The target is a DNA-binding GntR family transcriptional regulator from Streptosporangiaceae, possibly a single domain of it.

Target sequence: MLDRDGPVPLYKQVADLVQRHIDDGDLGPGEAVPSEAELEAGYGIARTTARRVTRELRERGLVHTVHGKGTFVGPAGTRLHRRTTPLYEEIAMEIAGMIRRGALRAGRRIPDEKTLMERYGVARVTVRNSVAFLREQGWVVTAGRRGTYVSPPERWPDPPD

Starting minibinder: SNEELGELWFASQRQLRELSEEIAGDDPERRERASRRYHELRNEVQAIIEGRIEELAEEARRQ

The predicted pose of the binder on its target:
Amino acid sequence: MLDRDGPVPLYKQVADLVQRHIDDGDLGPGEAVPSEAELEAGYGIARTTARRVTRELRERGLVHTVHGKGTFVGPAGTRLHRRTTPLYEEIAMEIAGMIRRGALRAGRRIPDEKTLMERYGVARVTVRNSVAFLREQGWVVTAGRRGTYVSPPERWPDPPD
Amino acid sequence: SNEELGELWFASQRQLRELSEEIAGDDPERRERASRRYHELRNEVQAIIEGRIEELAEEARRQ
Repeated sequence: MLDRDGPVPLYKQVADLVQRHIDDGDLGPGEAVPSEAELEAGYGIARTTARRVTRELRERGLVHTVHGKGTFVGPAGTRLHRRTTPLYEEIAMEIAGMIRRGALRAGRRIPDEKTLMERYGVARVTVRNSVAFLREQGWVVTAGRRGTYVSPPERWPDPPD
Repeated sequence: SNEELGELWFASQRQLRELSEEIAGDDPERRERASRRYHELRNEVQAIIEGRIEELAEEARRQ
């Protein structure tokens, strides 16, 4: 796959692999390409080589960089895909969707941590972070030992765009 | 080989997108199943990659 002893630089070979995946539809517009650390781990290349891979993809016009967030398929201004958000935040937004459509009713308790861990296939800390995000946004309130309850609708944030 | 992990990452991204489409769909049971699988897959791949990143960081830390 990679020819580490051949005449073609590794950064070009890895860029060709990434471009092939983009062309094949494995990554679409607004989706993140692997980070420098992920490229290093995934292809056994140095961090400086991984940095050159990202630069090469930009020079080919395949990706753009959003400072503080990463490098994404498509031109600058492309809407970033939801998968670029932390896992706990994505779970939180799924639960918020259930609240908004009435599957979890205002004033009622949300499922406990064990139930959420099983439903989403994640560790307890991820569930706790998801619930903390929901609370911070106004979707739920915690009533001490009684548990966590769906907030009244007037406290819910406006729909995300 | 080394590049197998990189290729696993890309294969997982395609699956994650397909699952995301099911999560956006109208069938509540399919949404729930897809959501569970999505988070499991993302968590599994992330753990493998992060584990490898930590191994490389440990190797670099002390010579």

Every structure here is a model, and every binding outcome is predicted from those models rather than measured.

## Round 1

Is the E3D, L5P, R36H variant worth synthesizing for tighter binding? No, it is predicted to bind worse than the starting design, which remains the current lead.

In the binder's first helix, Glu3 rests against target Met1, Leu2 and Tyr43, while the shorter Asp only grazes Met1. Pro5 keeps Leu5's contact with target Gly42 but may strain the helix. Together these may outweigh new hydrogen bonds from His36, on the second helix, to the backbone of target Glu118 and Arg119.

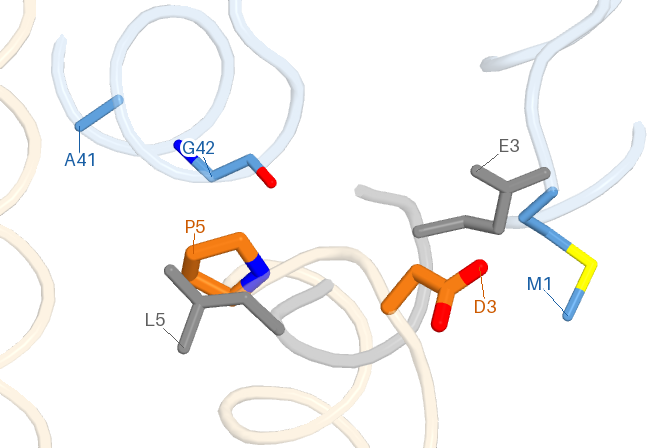
E3D and L5P near target Met1, Ala41 and Gly42, with the old binder laid onto the new pose (old side chains gray, new orange, target residues blue). In every panel, a dashed line is a polar contact in that particular model; the text follows the consensus of the predictions, so the two can differ.

## Round 2

Which way does predicted affinity move with E7Q, L16E and R17L? Sharply downward.

The variant cannot be placed reliably, so only the old contacts offer clues. Binder Glu7 hydrogen-bonds to target His21 and Tyr43, and Leu16 leans on target Arg83. Binder Arg17 bonds to the backbone of target Gly25 and Asp26 and forms a salt bridge with Glu31, which a leucine side chain cannot do.

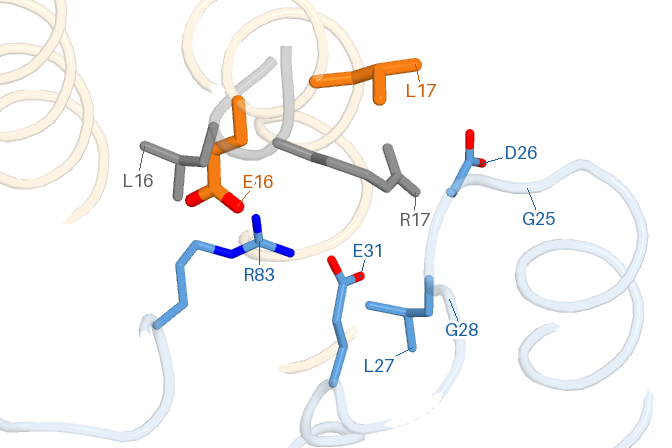
R17L and L16E laid onto the earlier pose, near target Gly25, Asp26, Glu31 and Arg83.

## Round 3

Is G6V, F10Y, Q13I likely to gain or lose affinity? It is predicted to lose.

Binder Phe10 sits among target Val18, His21, Leu27, Pro34 and Tyr43, a largely nonpolar patch; Tyr keeps only His21 and Leu27. Val6 trades glycine's backbone hydrogen bond to target Gly42 for contact with Gly42 and Tyr43, and Ile13 adds target Arg83. No edit can be blamed alone.

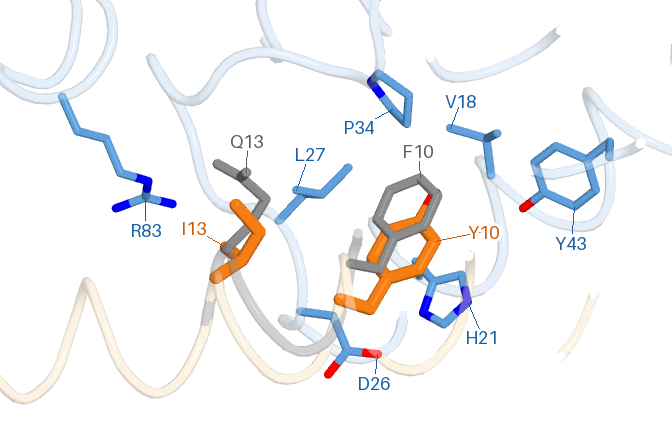
F10Y and Q13I with target Val18, His21, Leu27, Pro34, Tyr43 and Arg83.

## Round 4

Would F10Y, I23F, I49F be worth making? Probably not; predicted binding looks unchanged.

This time binder Tyr10 keeps target Pro34 and hydrogen-bonds to Tyr43, though it still misses Val18. Phe23 newly reaches target Arg82, and Phe49, like Ile49, touches target Glu38. Tyrosine seems tolerable at position 10, unless the other edits mask a cost.

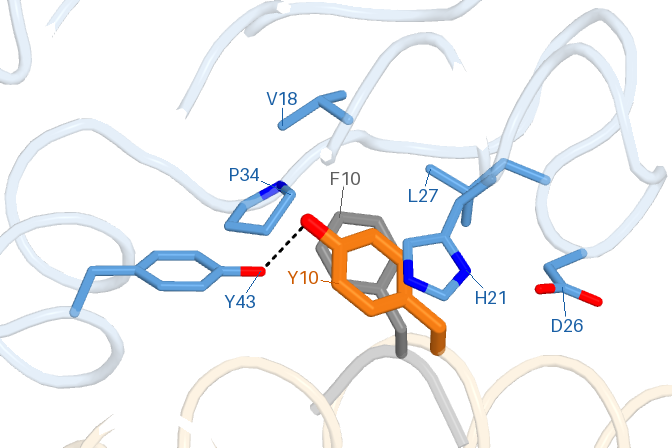
F10Y among target Val18, His21, Leu27, Pro34 and Tyr43.

## Round 5

Where do F10T, S20E and S35R send predicted affinity? Far downward.

No dependable complex emerges. Binder Ser20 and Ser35 hardly meet the target, so suspicion falls on position 10, where small threonine probably cannot cover the ring's patch.

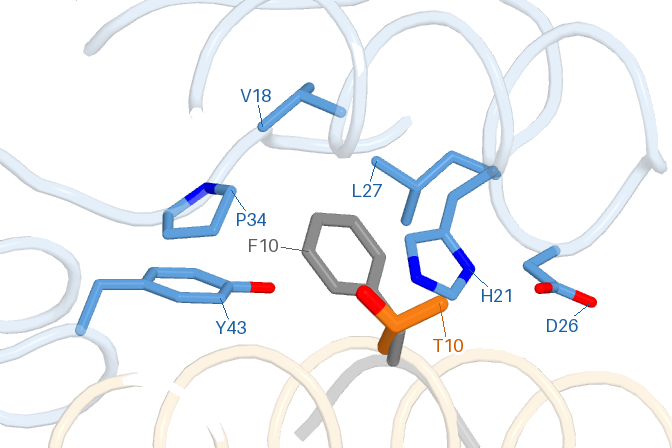
F10T laid onto the earlier pose, near target Val18, His21 and Leu27.

## Round 6

Should we expect a gain or a loss from F10E and R17M? A large predicted loss.

Again the placement is uncertain. Binder Glu10 would put a charge against target Val18 and Leu27, while Met17 cannot form arginine's salt bridge with target Glu31. Either could be costly.

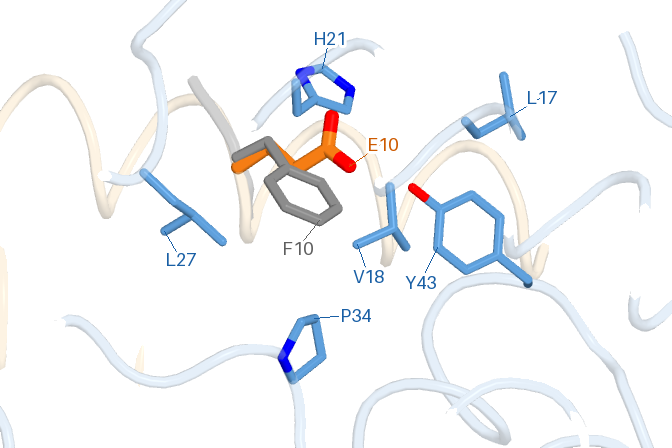
F10E laid onto the earlier pose, near target Val18, Leu27 and Pro34.

## Round 7

Does S20E with R42Q merit synthesis? Probably not; modelled binding stays about the same.

On the binder's second helix, Arg42 touches target Leu87, bonds to the Thr85 backbone and pairs with Glu90. Gln42 holds none of these. Binder Glu20 now lies against the oppositely charged target Arg83, which may compensate.

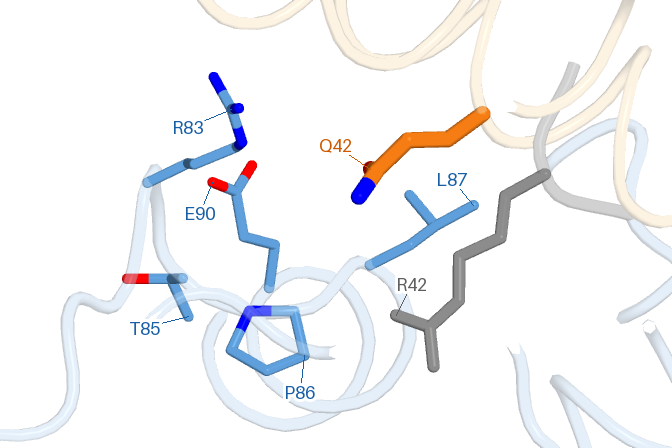
R42Q near target Thr85, Leu87 and Glu90.

## Round 8

In which direction do G6F and W9F move predicted affinity? Downward.

Binder Phe6 spreads over target Pro34, Glu38, Leu39, Gly42 and Tyr43. But Trp9 covers target Leu27, Val33 and Pro34, and the smaller Phe9 keeps only Pro34. Binder Phe10 also loses target Val18, so the new ring at position 6 may disturb its neighbours.

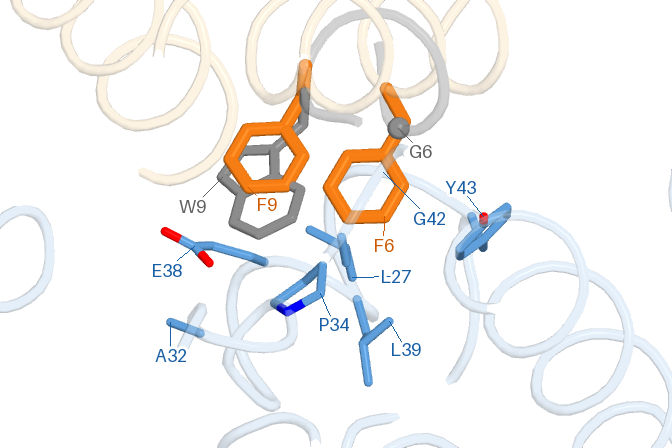
G6F and W9F with target Leu27, Pro34, Gly42 and Tyr43.

## Round 9

Is affinity likely to rise or fall with L8F, H39F and N43D? It is predicted to rise, and all three edits enter the current lead.

Binder Phe39 gives up histidine's hydrogen bond to target Glu94 but lies against Leu87, Glu90, Ile91, Glu94 and Tyr120, where a nonpolar ring plausibly fits better. Asn43 only brushes the target, whereas Asp43 touches target Leu87 and Val122 and hydrogen-bonds to Thr126 and the Ala123 backbone. Position 8 makes no steady contact either way. These two second-helix edits are the likelier contributors, though neither is tested alone.

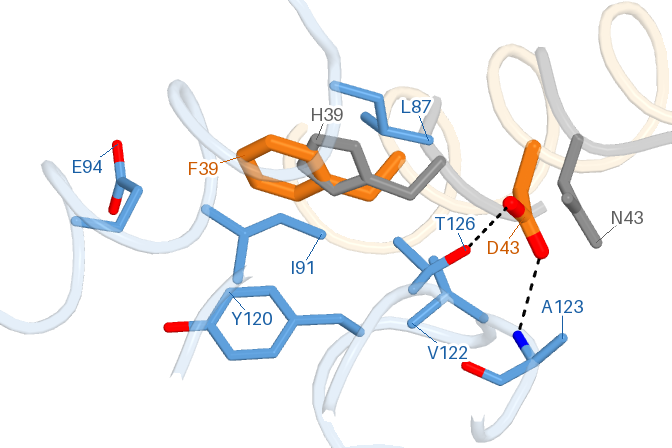
H39F and N43D with target Leu87, Ile91, Tyr120, Ala123 and Thr126.

## Round 10

Is E3R with R17W worth synthesizing? No, it probably binds worse than the current lead in the model.

Binder Arg3 loses glutamate's backbone bonds to target Met1 and Leu2. Trp17 only skims the surface, abandoning arginine's bonds to target Gly25, Asp26 and Glu31. Bulk appears a poor substitute for positive charge beside this acidic loop.

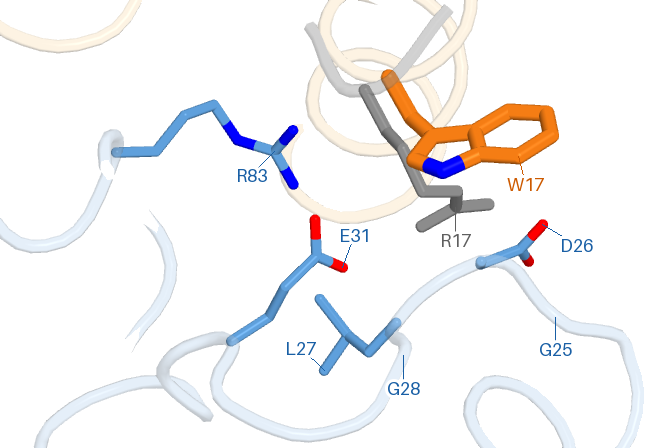
R17W near target Gly25, Asp26 and Glu31.

## Round 11

Which way does computed affinity go with E3R, L16K and R36Q? Steeply down.

Binder Arg3 comes close to target Arg20, a likely repulsion. Lys16 loses leucine's contact with target Arg83, another positive residue, and Gln36 drops arginine's bond to the target Glu118 backbone. The whole binder shifts.

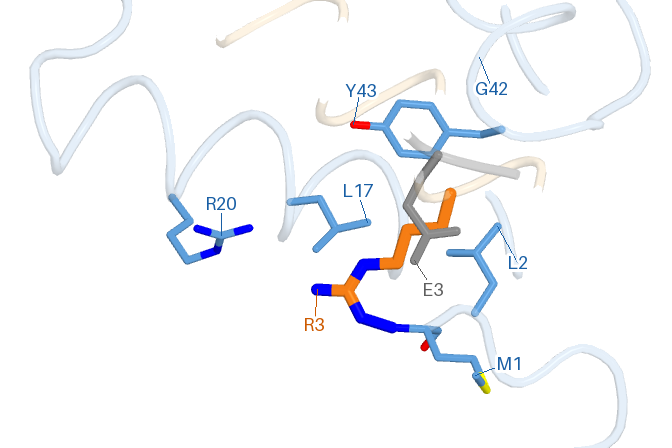
E3R near target Met1, Leu2 and Arg20.

## Round 12

Are G6M and I49M likely to gain or lose affinity? They are predicted to gain, and both join the current lead.

Binder Met6 replaces glycine's backbone hydrogen bond with side-chain contact to target Pro34, Gly42 and Tyr43. A flexible, unbranched chain may settle here more easily than Val or Phe, although each came with other edits. Met49 touches target Glu38 just as Ile49 does, so its share is unclear.

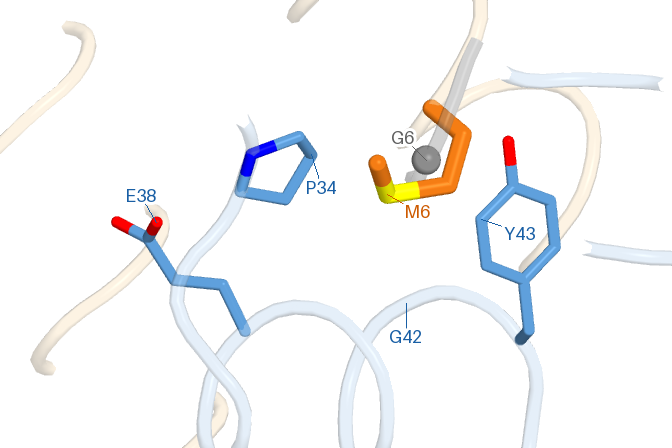
G6M with target Pro34, Gly42 and Tyr43.

## Round 13

Would F10S with D43Y repay synthesis? No, it is predicted to bind far worse than the current lead.

Binder Ser10 hydrogen-bonds to target His21 but leaves Val18, Leu27 and Pro34. Tyr43 of the binder still touches target Leu87 and Val122, yet loses aspartate's bonds to Ala123 and Thr126. Both helices probably lose an anchor.

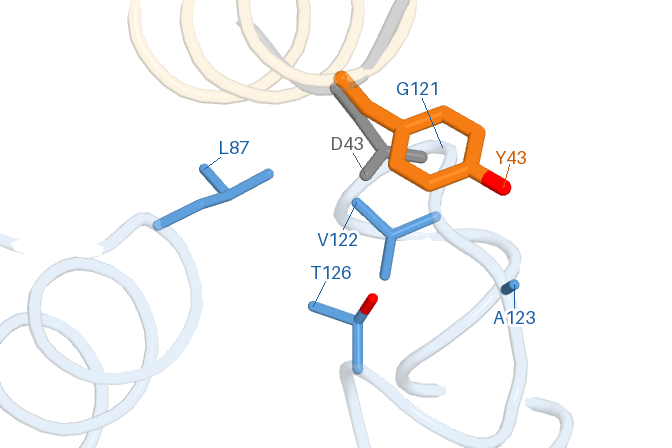
D43Y near target Leu87, Val122, Ala123 and Thr126.

## Round 14

What do R14S and R42Y do to predicted affinity? They lower it greatly.

Binder Arg14 pairs with target Asp26 and bonds to the Asp24 backbone; serine is too short and lacks the charge. Tyr42 forfeits arginine's bonds to target Arg83, Thr85 and Glu90, and the binder shifts. Since R42Q was tolerated earlier, the loss of Arg14 or tyrosine's bulk may matter more.

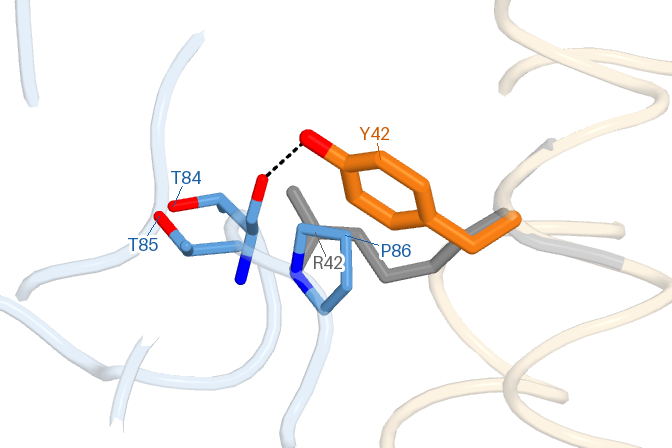
R42Y near target Thr84, Thr85 and Pro86, with the old binder laid onto the new pose.

## Round 15

Do we expect L5P and D43N to gain or lose affinity? The prediction is a loss.

Restored binder Asn43 bonds to the target Gly121 backbone instead of Ala123 and Thr126, suggesting that aspartate's charged group suits this loop better. Pro5 sheds only a faint contact with target Gly42, but could again distort the first helix.

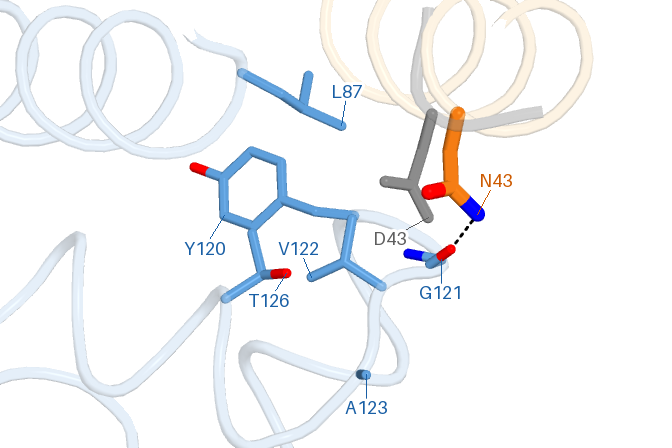
D43N near target Gly121, Ala123 and Thr126.

## Round 16

Is F10I with I53H a candidate for synthesis? No, predicted binding is much worse.

Binder Ile10 is nonpolar yet misses target Val18 and Pro34, so the ring's size and shape seem to count. His53 keeps isoleucine's contact with target Ala37 and adds a hydrogen bond to Glu40, but the binder slips from its pose.

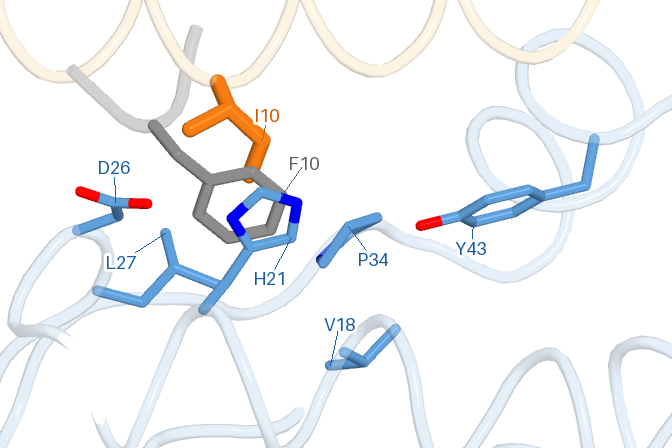
F10I among target Val18, His21, Leu27 and Pro34.

## Round 17

Where does modelled affinity head with Q13V, R36E and M49F? A long way down.

Binder Val13 loses glutamine's hydrogen bond to target Arg83 and most of its contact with Leu27. Glu36 reverses a charge and leaves target Glu118, Tyr120 and Gly121. Phe49 adds target Ala41 and was tolerated earlier, so the other edits more likely explain the loss and the shifted pose.

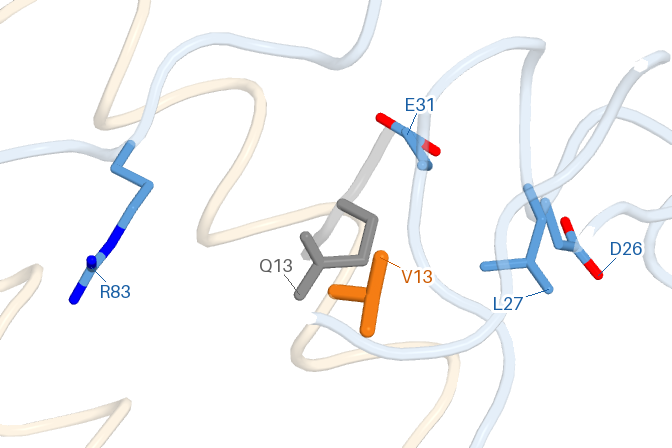
Q13V near target Leu27, Glu31 and Arg83.

## Round 18

Are R14K and Y38F likely to strengthen or weaken binding? They are predicted to weaken it.

Binder Lys14 keeps the charge but loses arginine's bonds to target Asp24 and Asp26. Without tyrosine's hydroxyl, Phe38 loses a hydrogen bond to target Glu90 and touches only Arg83. Even conservative edits can apparently remove the groups that matter.

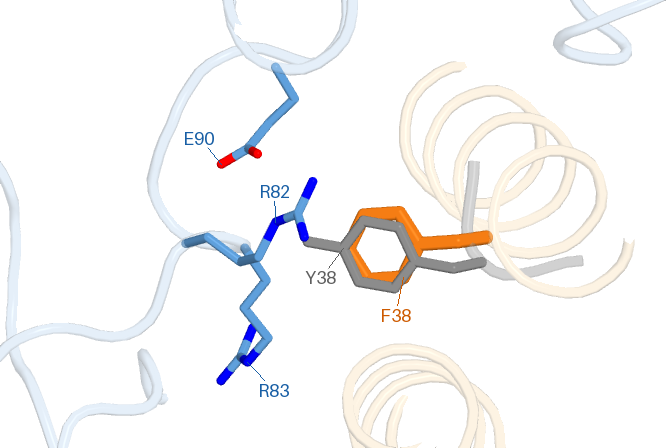
Y38F with target Arg82, Arg83 and Glu90.

## Round 19

Is F10Q with F39K worth making? No, it is predicted to bind far worse.

The model finds no trustworthy placement. Polar side chains replace the binder rings that cover target Val18 and Leu27 on one side and Leu87 and Ile91 on the other, probably weakening both nonpolar patches.

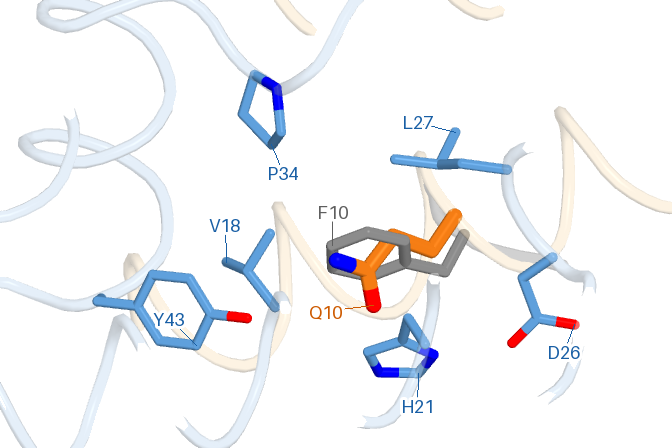
F10Q laid onto the earlier pose, near target Val18, His21 and Leu27.

## What the predictions favor

The best design comes from round 12 and carries G6M, L8F, H39F, N43D and I49M. It is predicted to bind far better than the start, with a confidently modelled interface.

Final sequence: SNEELMEFWFASQRQLRELSEEIAGDDPERRERASRRYFELRDEVQAIMEGRIEELAEEARRQ

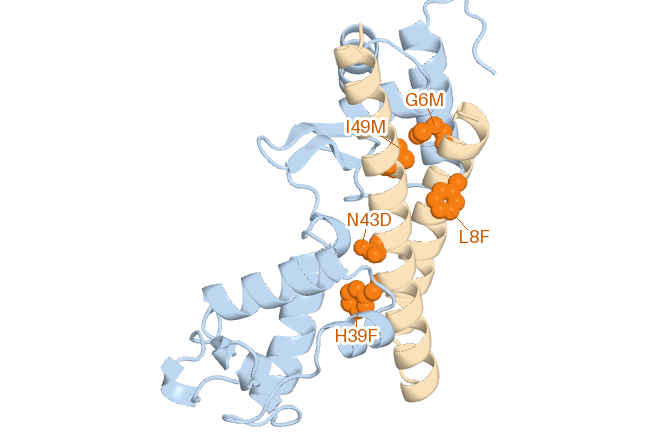
The final complex, with target pale blue, binder pale orange and side chains that differ from the start as orange spheres.

On the binder's first helix, the predictions favor an aromatic ring at position 10 against target Val18, His21, Leu27 and Pro34, supported by Trp9 and a flexible Met6. Arg14 and Arg17 meet the acidic stretch from target Asp24 to Glu31, while Gln13 and Leu16 reach target Arg83.

On the second helix, they favor Phe39 against target Leu87, Ile91 and Tyr120, Asp43 bonding to target Ala123 and Thr126, and Arg36 reaching the target Glu118 backbone. Binder Tyr38 and Arg42 both engage target Glu90, though Arg42 looks more negotiable.

They disfavor nonaromatic residues at binder position 10, proline at 5, arginine at 3 and replacing the arginines at 14, 17 or 36. Because every edit came with others, each of these preferences remains an inference.